A phenylalanine on a surface loop sits at the heart of this site on MoaD, a small bacterial sulfur carrier in molybdenum cofactor biosynthesis. The binder is a nanobody, and all three of its CDR loops reach that ring.

Target sequence: MSVIVRIPTALRKITADQDRVPADGASLSQCIASLETSYPGLKERLCDEAGEIRRFVNVYVNGEDVRFLQGLATPLNDGDEVSIVPAVAGGRTAWP

Starting nanobody: QVQLQESGGGLVQPGGSLRLSCAASGRTSSSDITSWFRQAPGKEREFVAVALLSVDLIFYADSVQGRFTVSRDDAKNTVYLQMNSLKPEDTAVYYCAISPDSSPSLRFPYWGQGTQVTVSS

In silico complex, binder last:
């Protein structure tokens, strides 16, 4: 599966200032592994030591938060858009 | 428990710089998430930056991106906010906060008392 990944500003030093990069994978976890191969250092910033997506990082597949899907196991299709955004995007100061 | 103390606030002219410090004491972890917030008079508290500094992952609010920088001195258990190119709209009380690594969600139970930054022409 070939997808486009939108990269937040905080990670662009790793992607050579690219805000959109291609990746491959049948699942979000495989997509992240593909990103790590192309851009070493991305996985340790996106995922914790247990391999779970970090608390202040959100990942969207075609605009839907993967935490409401299958998380890292979320399946991907050709042409899907994966967006990596900080959980504090939008300027909110309080968290539930 | 963690206690936080901000310092370094003051009065500065537009275009000037300040460096805020957030000194932490008590139980801390390298996996703690440190954040900076600010609150101007009559406005809601707003996000400035959030950092997991052990992996150099730092997000900034759009309004401060490129002007503010978060860093840490591990030996002093202190997080810094370097504020450059200051504008009158940066005037606020600045708070540091910590979300401990034991929390399953992004919540900030520990806050400092705040330090005033005033940018005035």
């Amino acid at each position: 599966m070939s997808v486009i990944v939108r990269i937040p500003t905080a990670l662009r030093k790793i992607t050579a200032d690219q805000d959109r990069v291609p990746a491959d994978g049948a699942s979000l976890s495989q997509c992240i592994a593909s990103l790590e191969t192309s851009y070493p250092g991305l996985k340790e910033r996106l995922c914790d030591e247990a391999g779970e997506i970090r608390r202040f990082v959100n990942v969207y597949v075609n605009g839907e938060d993967v935490r409401f899907l299958q998380g890292l196991a979320t399946p991907l299709n050709d042409g899907d858009e994966v967006s990596i955004v900080p959980a504090v995007a939008g300027g909110r100061t309080a968290w539930p | 428990q963690v206690q936080l103390q901000e310092s370094g606030g003051g009065l500065v002219q537009p275009g000037g710089s300040l460096r805020l410090s957030c000194a932490a004491s008590g139980r801390t972890s390298s996996s703690d998430i440190t954040s900076w917030f600010r609150q101007a008079p009559g406005k809601e508290r707003e996000f400035v930056a959030v950092a997991l500094l052990s992996v150099d992952l730092i997000f900034y609010a759009d309004s401060v991106q490129g002007r503010f920088t978060v860093s840490r001195d591990d030996a002093k258990n202190t997080v810094y906010l370097q504020m450059n190119s200051l504008k009158p709209e940066d005037t606020a009380v600045y708070y540091c906060a910590i979300s401990p690594d034991s929390s399953p969600s992004l919540r900030f139970p520990y806050w400092g008392q705040g330090t005033q930054v005033t940018v005035s022409s």

The structures and outcomes that follow are model predictions, with no experiment behind them. Positions are counted straight along each chain, without an antibody numbering scheme.

The phenylalanine is target F56, surrounded at the start by binder I33, V50, L52, L57, F59 and L106. Its neighbor, target R55, hydrogen bonds with CDR3, largely through the binder's backbone. Each candidate is compared with the parent sequence, the best design so far, and its substitutions carry forward only if it ranks higher.

The first candidate combines I to M at position 33, D to E at 101 and R to M at 107, and it ranks lower. Methionine still meets target F56, and the other two positions remain peripheral. Binder V50 loses contact with F56, which may reflect looser packing around the ring.

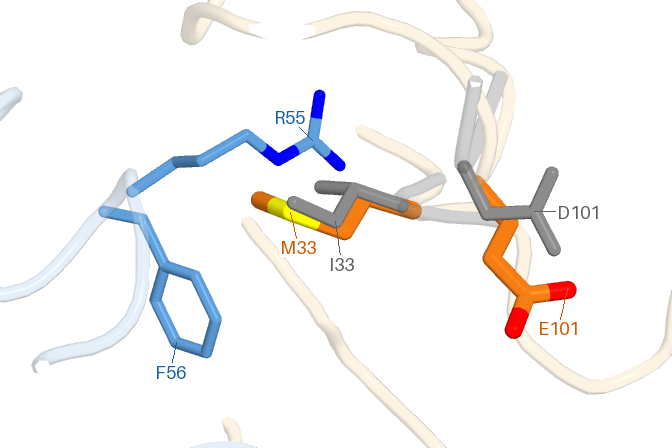
Positions 33 (I to M) and 101 (D to E), old side chains gray and new ones orange, with target R55 and F56 in blue. Only one of the repeated predictions is pictured each time, with dashes for its possible hydrogen bonds; the discussion ignores those that don't recur across predictions.

Changing V to E at position 55, D to Q at 56 and L to W at 106 is predicted to diminish binding sharply. No reliable pose emerges. Plausibly, neutral glutamine forfeits binder D56's salt bridge to target K13, or tryptophan crowds the space beside target R55 and F56.

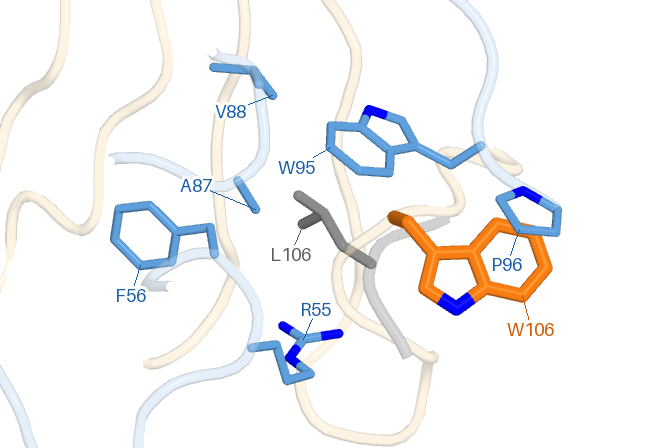
L to W at position 106, overlaid on the parent's pose, near target R55, F56 and V88.

V to L at position 50, D to T at 56 and P to D at 104 are together predicted to be harmless. Leucine keeps the contact with target F56, and binder I33 gains one with target R55. Threonine gives up the salt bridge, so that charge pair appears dispensable here.

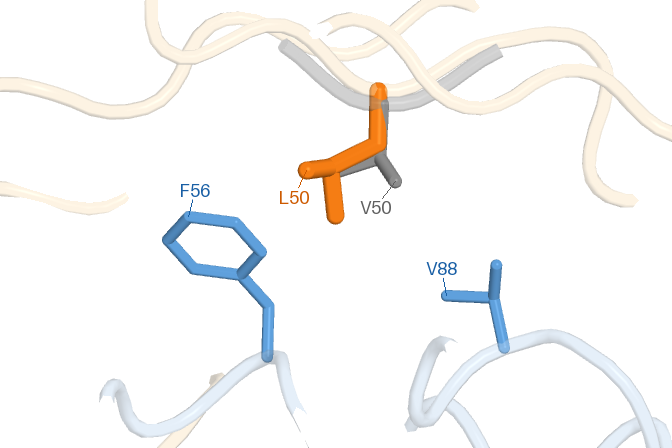
V to L at position 50, beside target F56 and V88.

S to G at position 35, in CDR1, is predicted to boost binding and joins the parent sequence. Neither residue makes steady contact with MoaD, but binder I33 now reaches target R55. Removing the side chain may let its neighbors settle differently.

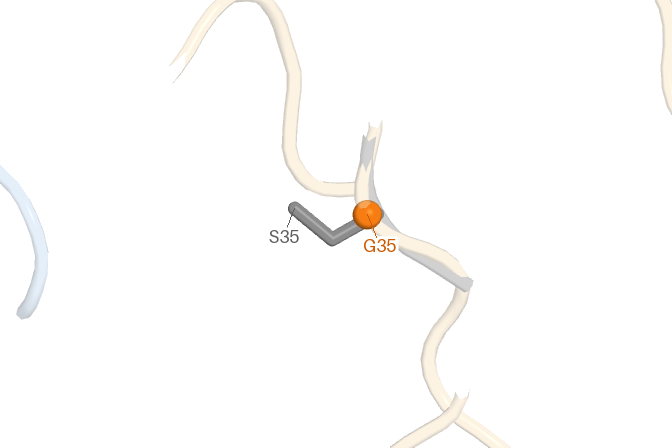
S to G at position 35, with no target residue near enough to draw.

With L to I at position 57, S to A at 105 and L to I at 106, the candidate ranks far lower. It has no dependable pose. Binder L57 had nestled against target L11, R45 and F56, and binder L106 against F56. Isoleucine branches closer to the backbone, so shape may matter even when hydrophobicity is preserved.

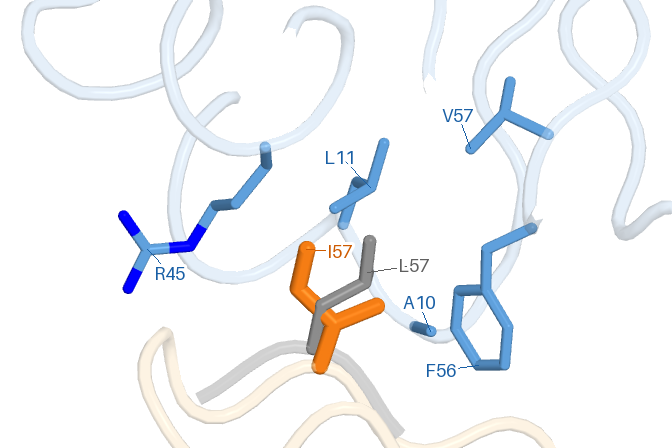
L to I at position 57, among target L11, R45 and F56.

The calculation strongly disfavors I to P at position 33, V to Y at 55 and I to V at 58. The complex cannot be placed with confidence. Proline could distort CDR1 where it meets target R55 and F56, and tyrosine is much bulkier than the valine lying against target R45.

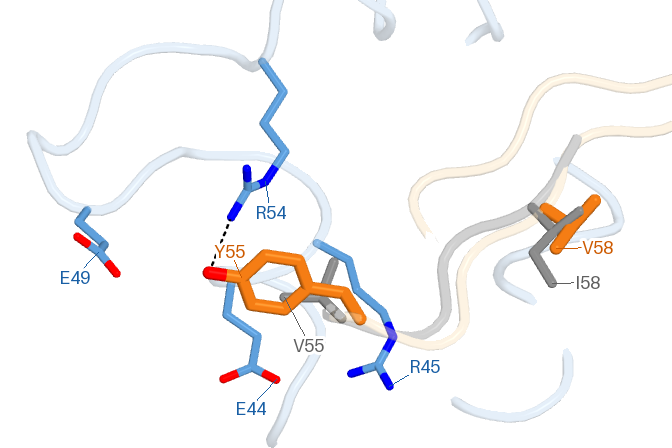
V to Y at position 55 and I to V at 58, with target E44, R45 and R54.

V to W at position 50 is predicted to bind much worse. Valine touched target F56 and V88; tryptophan keeps F56 and hydrogen bonds to the backbone of target A87. But the pose moves, separating binder I33, L57 and F59 from target R55, R45 and P8, respectively. Those losses may outweigh the new bond.

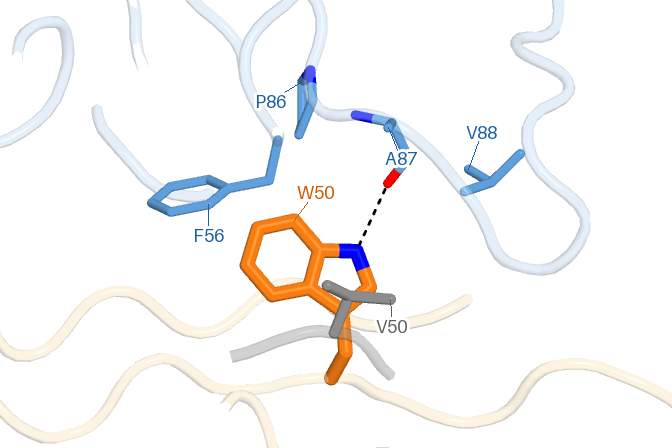
V to W at position 50, near target F56, P86, A87 and V88.

Combining V to W at position 50, D to E at 101 and L to R at 106 is predicted to bind far better, and all three enter the parent sequence. In a shifted pose, W50 lies against target F56 and P86 and bonds to the A87 backbone. Where leucine touched only F56, R106 also meets target A87 and hydrogen bonds to target N58 and the backbone of R55.

Arginine's long stem and polar tip seem to suit this mixed surface, although R106 sits near the like charge of target R67, as binder E101 does near target E49. The tryptophan that was costly alone is evidently accommodated in this company.

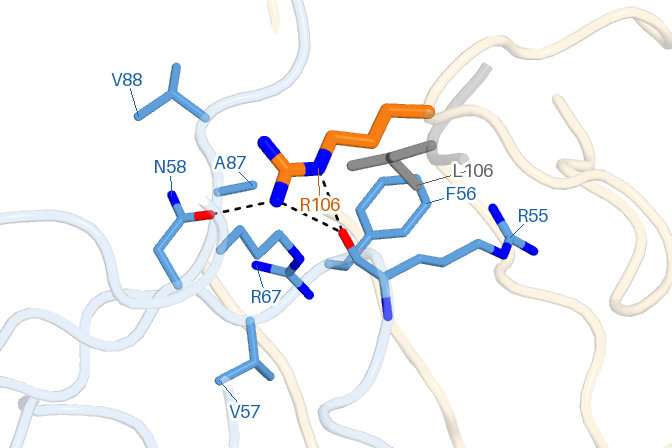
L to R at position 106, with target R55, F56, N58, R67 and A87.

A candidate carrying S to I at position 99, R to N at 106 and R to S at 107 ranks much lower. Isoleucine still touches target F56 but loses serine's hydrogen bonds to target R55. Asparagine, probably too short, only grazes the surface that R106 gripped.

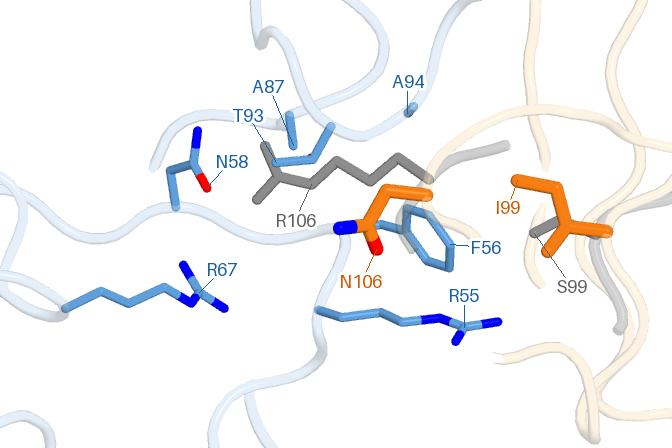
R to N at position 106 and S to I at 99, near target R55, F56 and N58.

S to G at position 103, with R to Y at both 106 and 107, is predicted to be harmful. Glycine retains the backbone hydrogen bond to target R55. Y106 rests on target A87 but makes none of arginine's hydrogen bonds, a likely cost even though other CDR3 residues form new ones to R55.

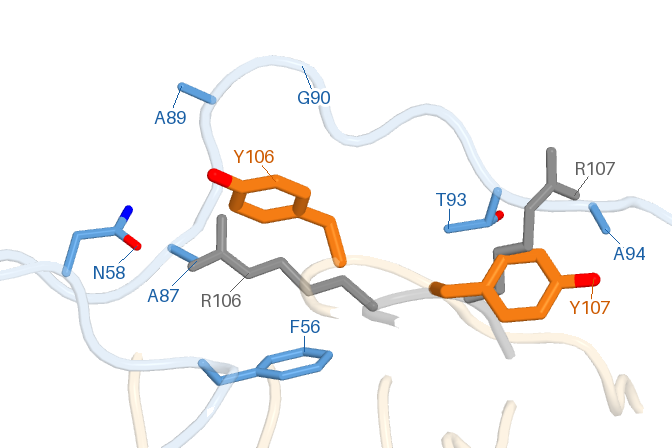
R to Y at positions 106 and 107, with target F56, N58, A87 and T93.

Predicted binding drops steeply with F to V at position 108. Binder F108 leaned on target F56 and formed a backbone hydrogen bond with target A94. Valine keeps neither contact, and as the pose shifts, binder W50 lets go of target P86 and A87. The ring appears to brace the wider interface.

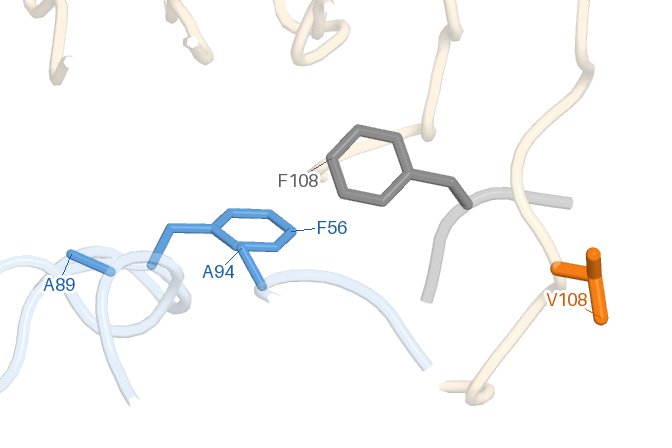
F to V at position 108, beside target F56, A89 and A94.

I to L at position 33 is disfavored by the calculation. Both isomers touch target F56, and the contacts offer no clear explanation for the difference.

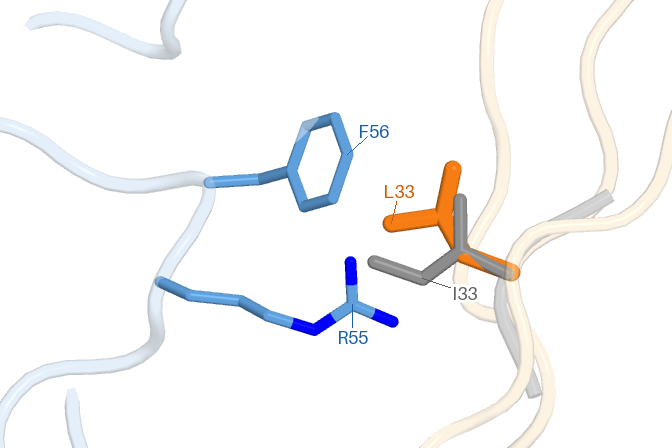
I to L at position 33, next to target R55 and F56.

Substituting I to M at position 58, F to M at 59 and F to K at 108 gives a far lower rank. M59 keeps target P86 and V88 but loses A87, while K108 finds no stable partner. The pose shifts, and binder S99 and S103 lose backbone bonds to target R55. This fits a need for the ring at 108, though the other substitutions may contribute.

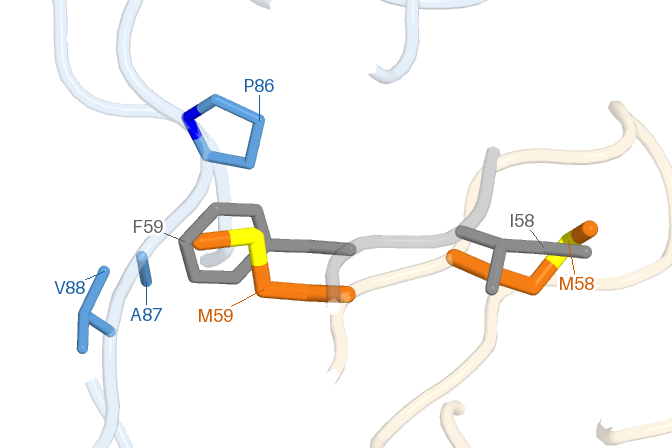
F to M at position 59 and I to M at 58, with target P86, A87 and V88.

R to E at position 107 leaves predicted binding about the same. Either side chain only brushes the target's tail around A94, which may be why reversing the charge matters so little.

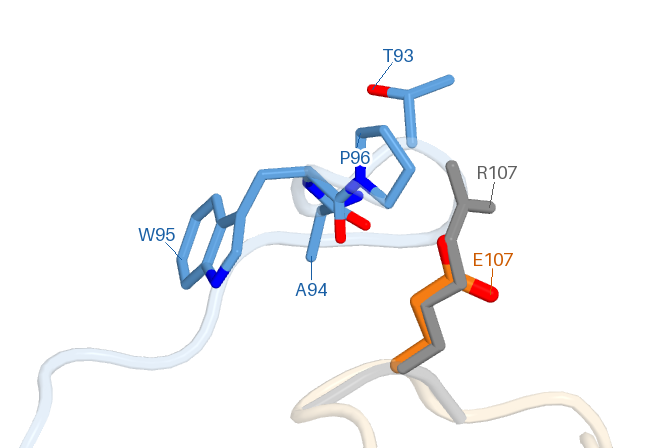
R to E at position 107, near target T93, A94, W95 and P96.

Together, L to A at position 52, L to S at 57 and R to Y at 106 are predicted to be very harmful. No trustworthy pose results. Smaller residues would give up the leucines' nonpolar contacts with target R54, L11 and R45, and tyrosine probably cannot replace R106's hydrogen bonds.

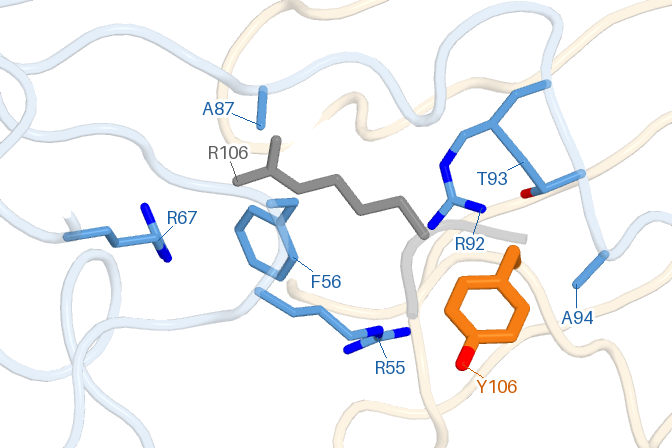
R to Y at position 106, with target R55, F56, R67 and A87.

Reverting R to L at position 106 is strongly disfavored. Leucine's side chain cannot hydrogen bond, and it only skims the surface. The pose changes, and binder W50 loses target P86 and its bond to A87. This isolates arginine's importance in the parent sequence and suggests that it holds the tryptophan in a productive position.

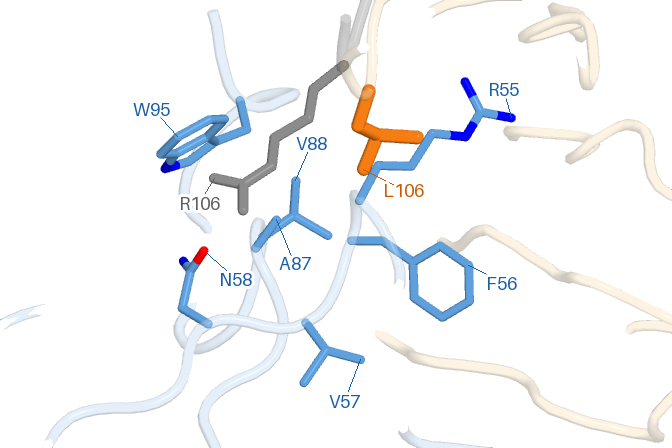
R to L at position 106, among target R55, F56, N58 and A87.

The candidate with V to L at position 55 is predicted to bind worse. Leucine preserves valine's contacts with target E44 and R45, including the backbone hydrogen bond, so the cause is not apparent.

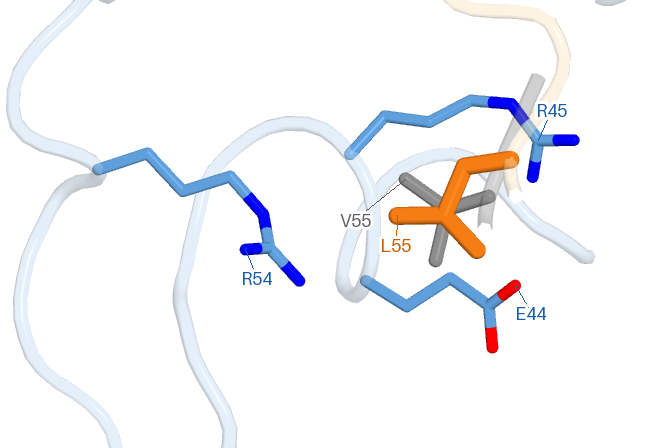
V to L at position 55, beside target E44, R45 and R54.

W to N at position 50, V to F at 55 and L to I at 57 rank far below the parent sequence. The model settles on no convincing pose. Asparagine removes the broad ring that covered target F56 and P86, while the other substitutions reshape the patch facing target R45; any could be responsible.

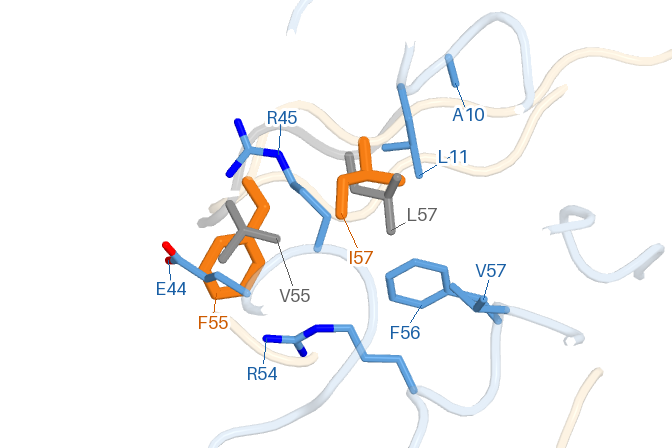
V to F at position 55 and L to I at 57, near target L11, E44 and R45.

P to G at position 104 is predicted to be harmless. Both residues make only glancing contact with target R55. Binder S103 loses its backbone bond to R55, apparently at little cost.

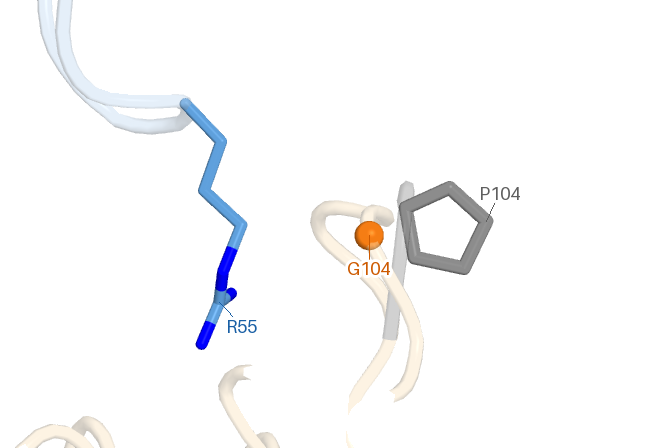
P to G at position 104, next to target R55.

The best design overall carries S to G at position 35, V to W at 50, D to E at 101 and L to R at 106. It ranks far above the start, and its predicted interface is confident.

Final sequence: QVQLQESGGGLVQPGGSLRLSCAASGRTSSSDITGWFRQAPGKEREFVAWALLSVDLIFYADSVQGRFTVSRDDAKNTVYLQMNSLKPEDTAVYYCAISPESSPSRRFPYWGQGTQVTVSS

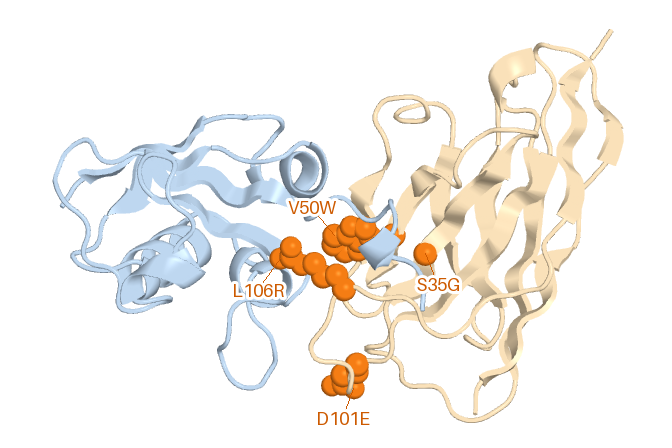
The final complex, target pale blue and binder pale orange, with substituted side chains as orange spheres.

The predictions favor a binder that encloses target F56, with isoleucine at position 33, phenylalanine at 108 and tryptophan at 50, the last only alongside arginine at 106. That arginine offers both reach and hydrogen bonds, to target N58 and the R55 backbone. CDR3, including S99, supplies further bonds to R55, while binder F59 covers target P86 to V88. Glycine is favored at 35 and valine at 55. Leucine looks safest at 57, though it was only ever changed in combination.

The calculation disfavors losing the ring at 108, placing leucine at 106 beside W50, and even modest swaps to leucine at 33 or 55. There appears to be more freedom at positions 104 and 107, which lie at the edge of the interface.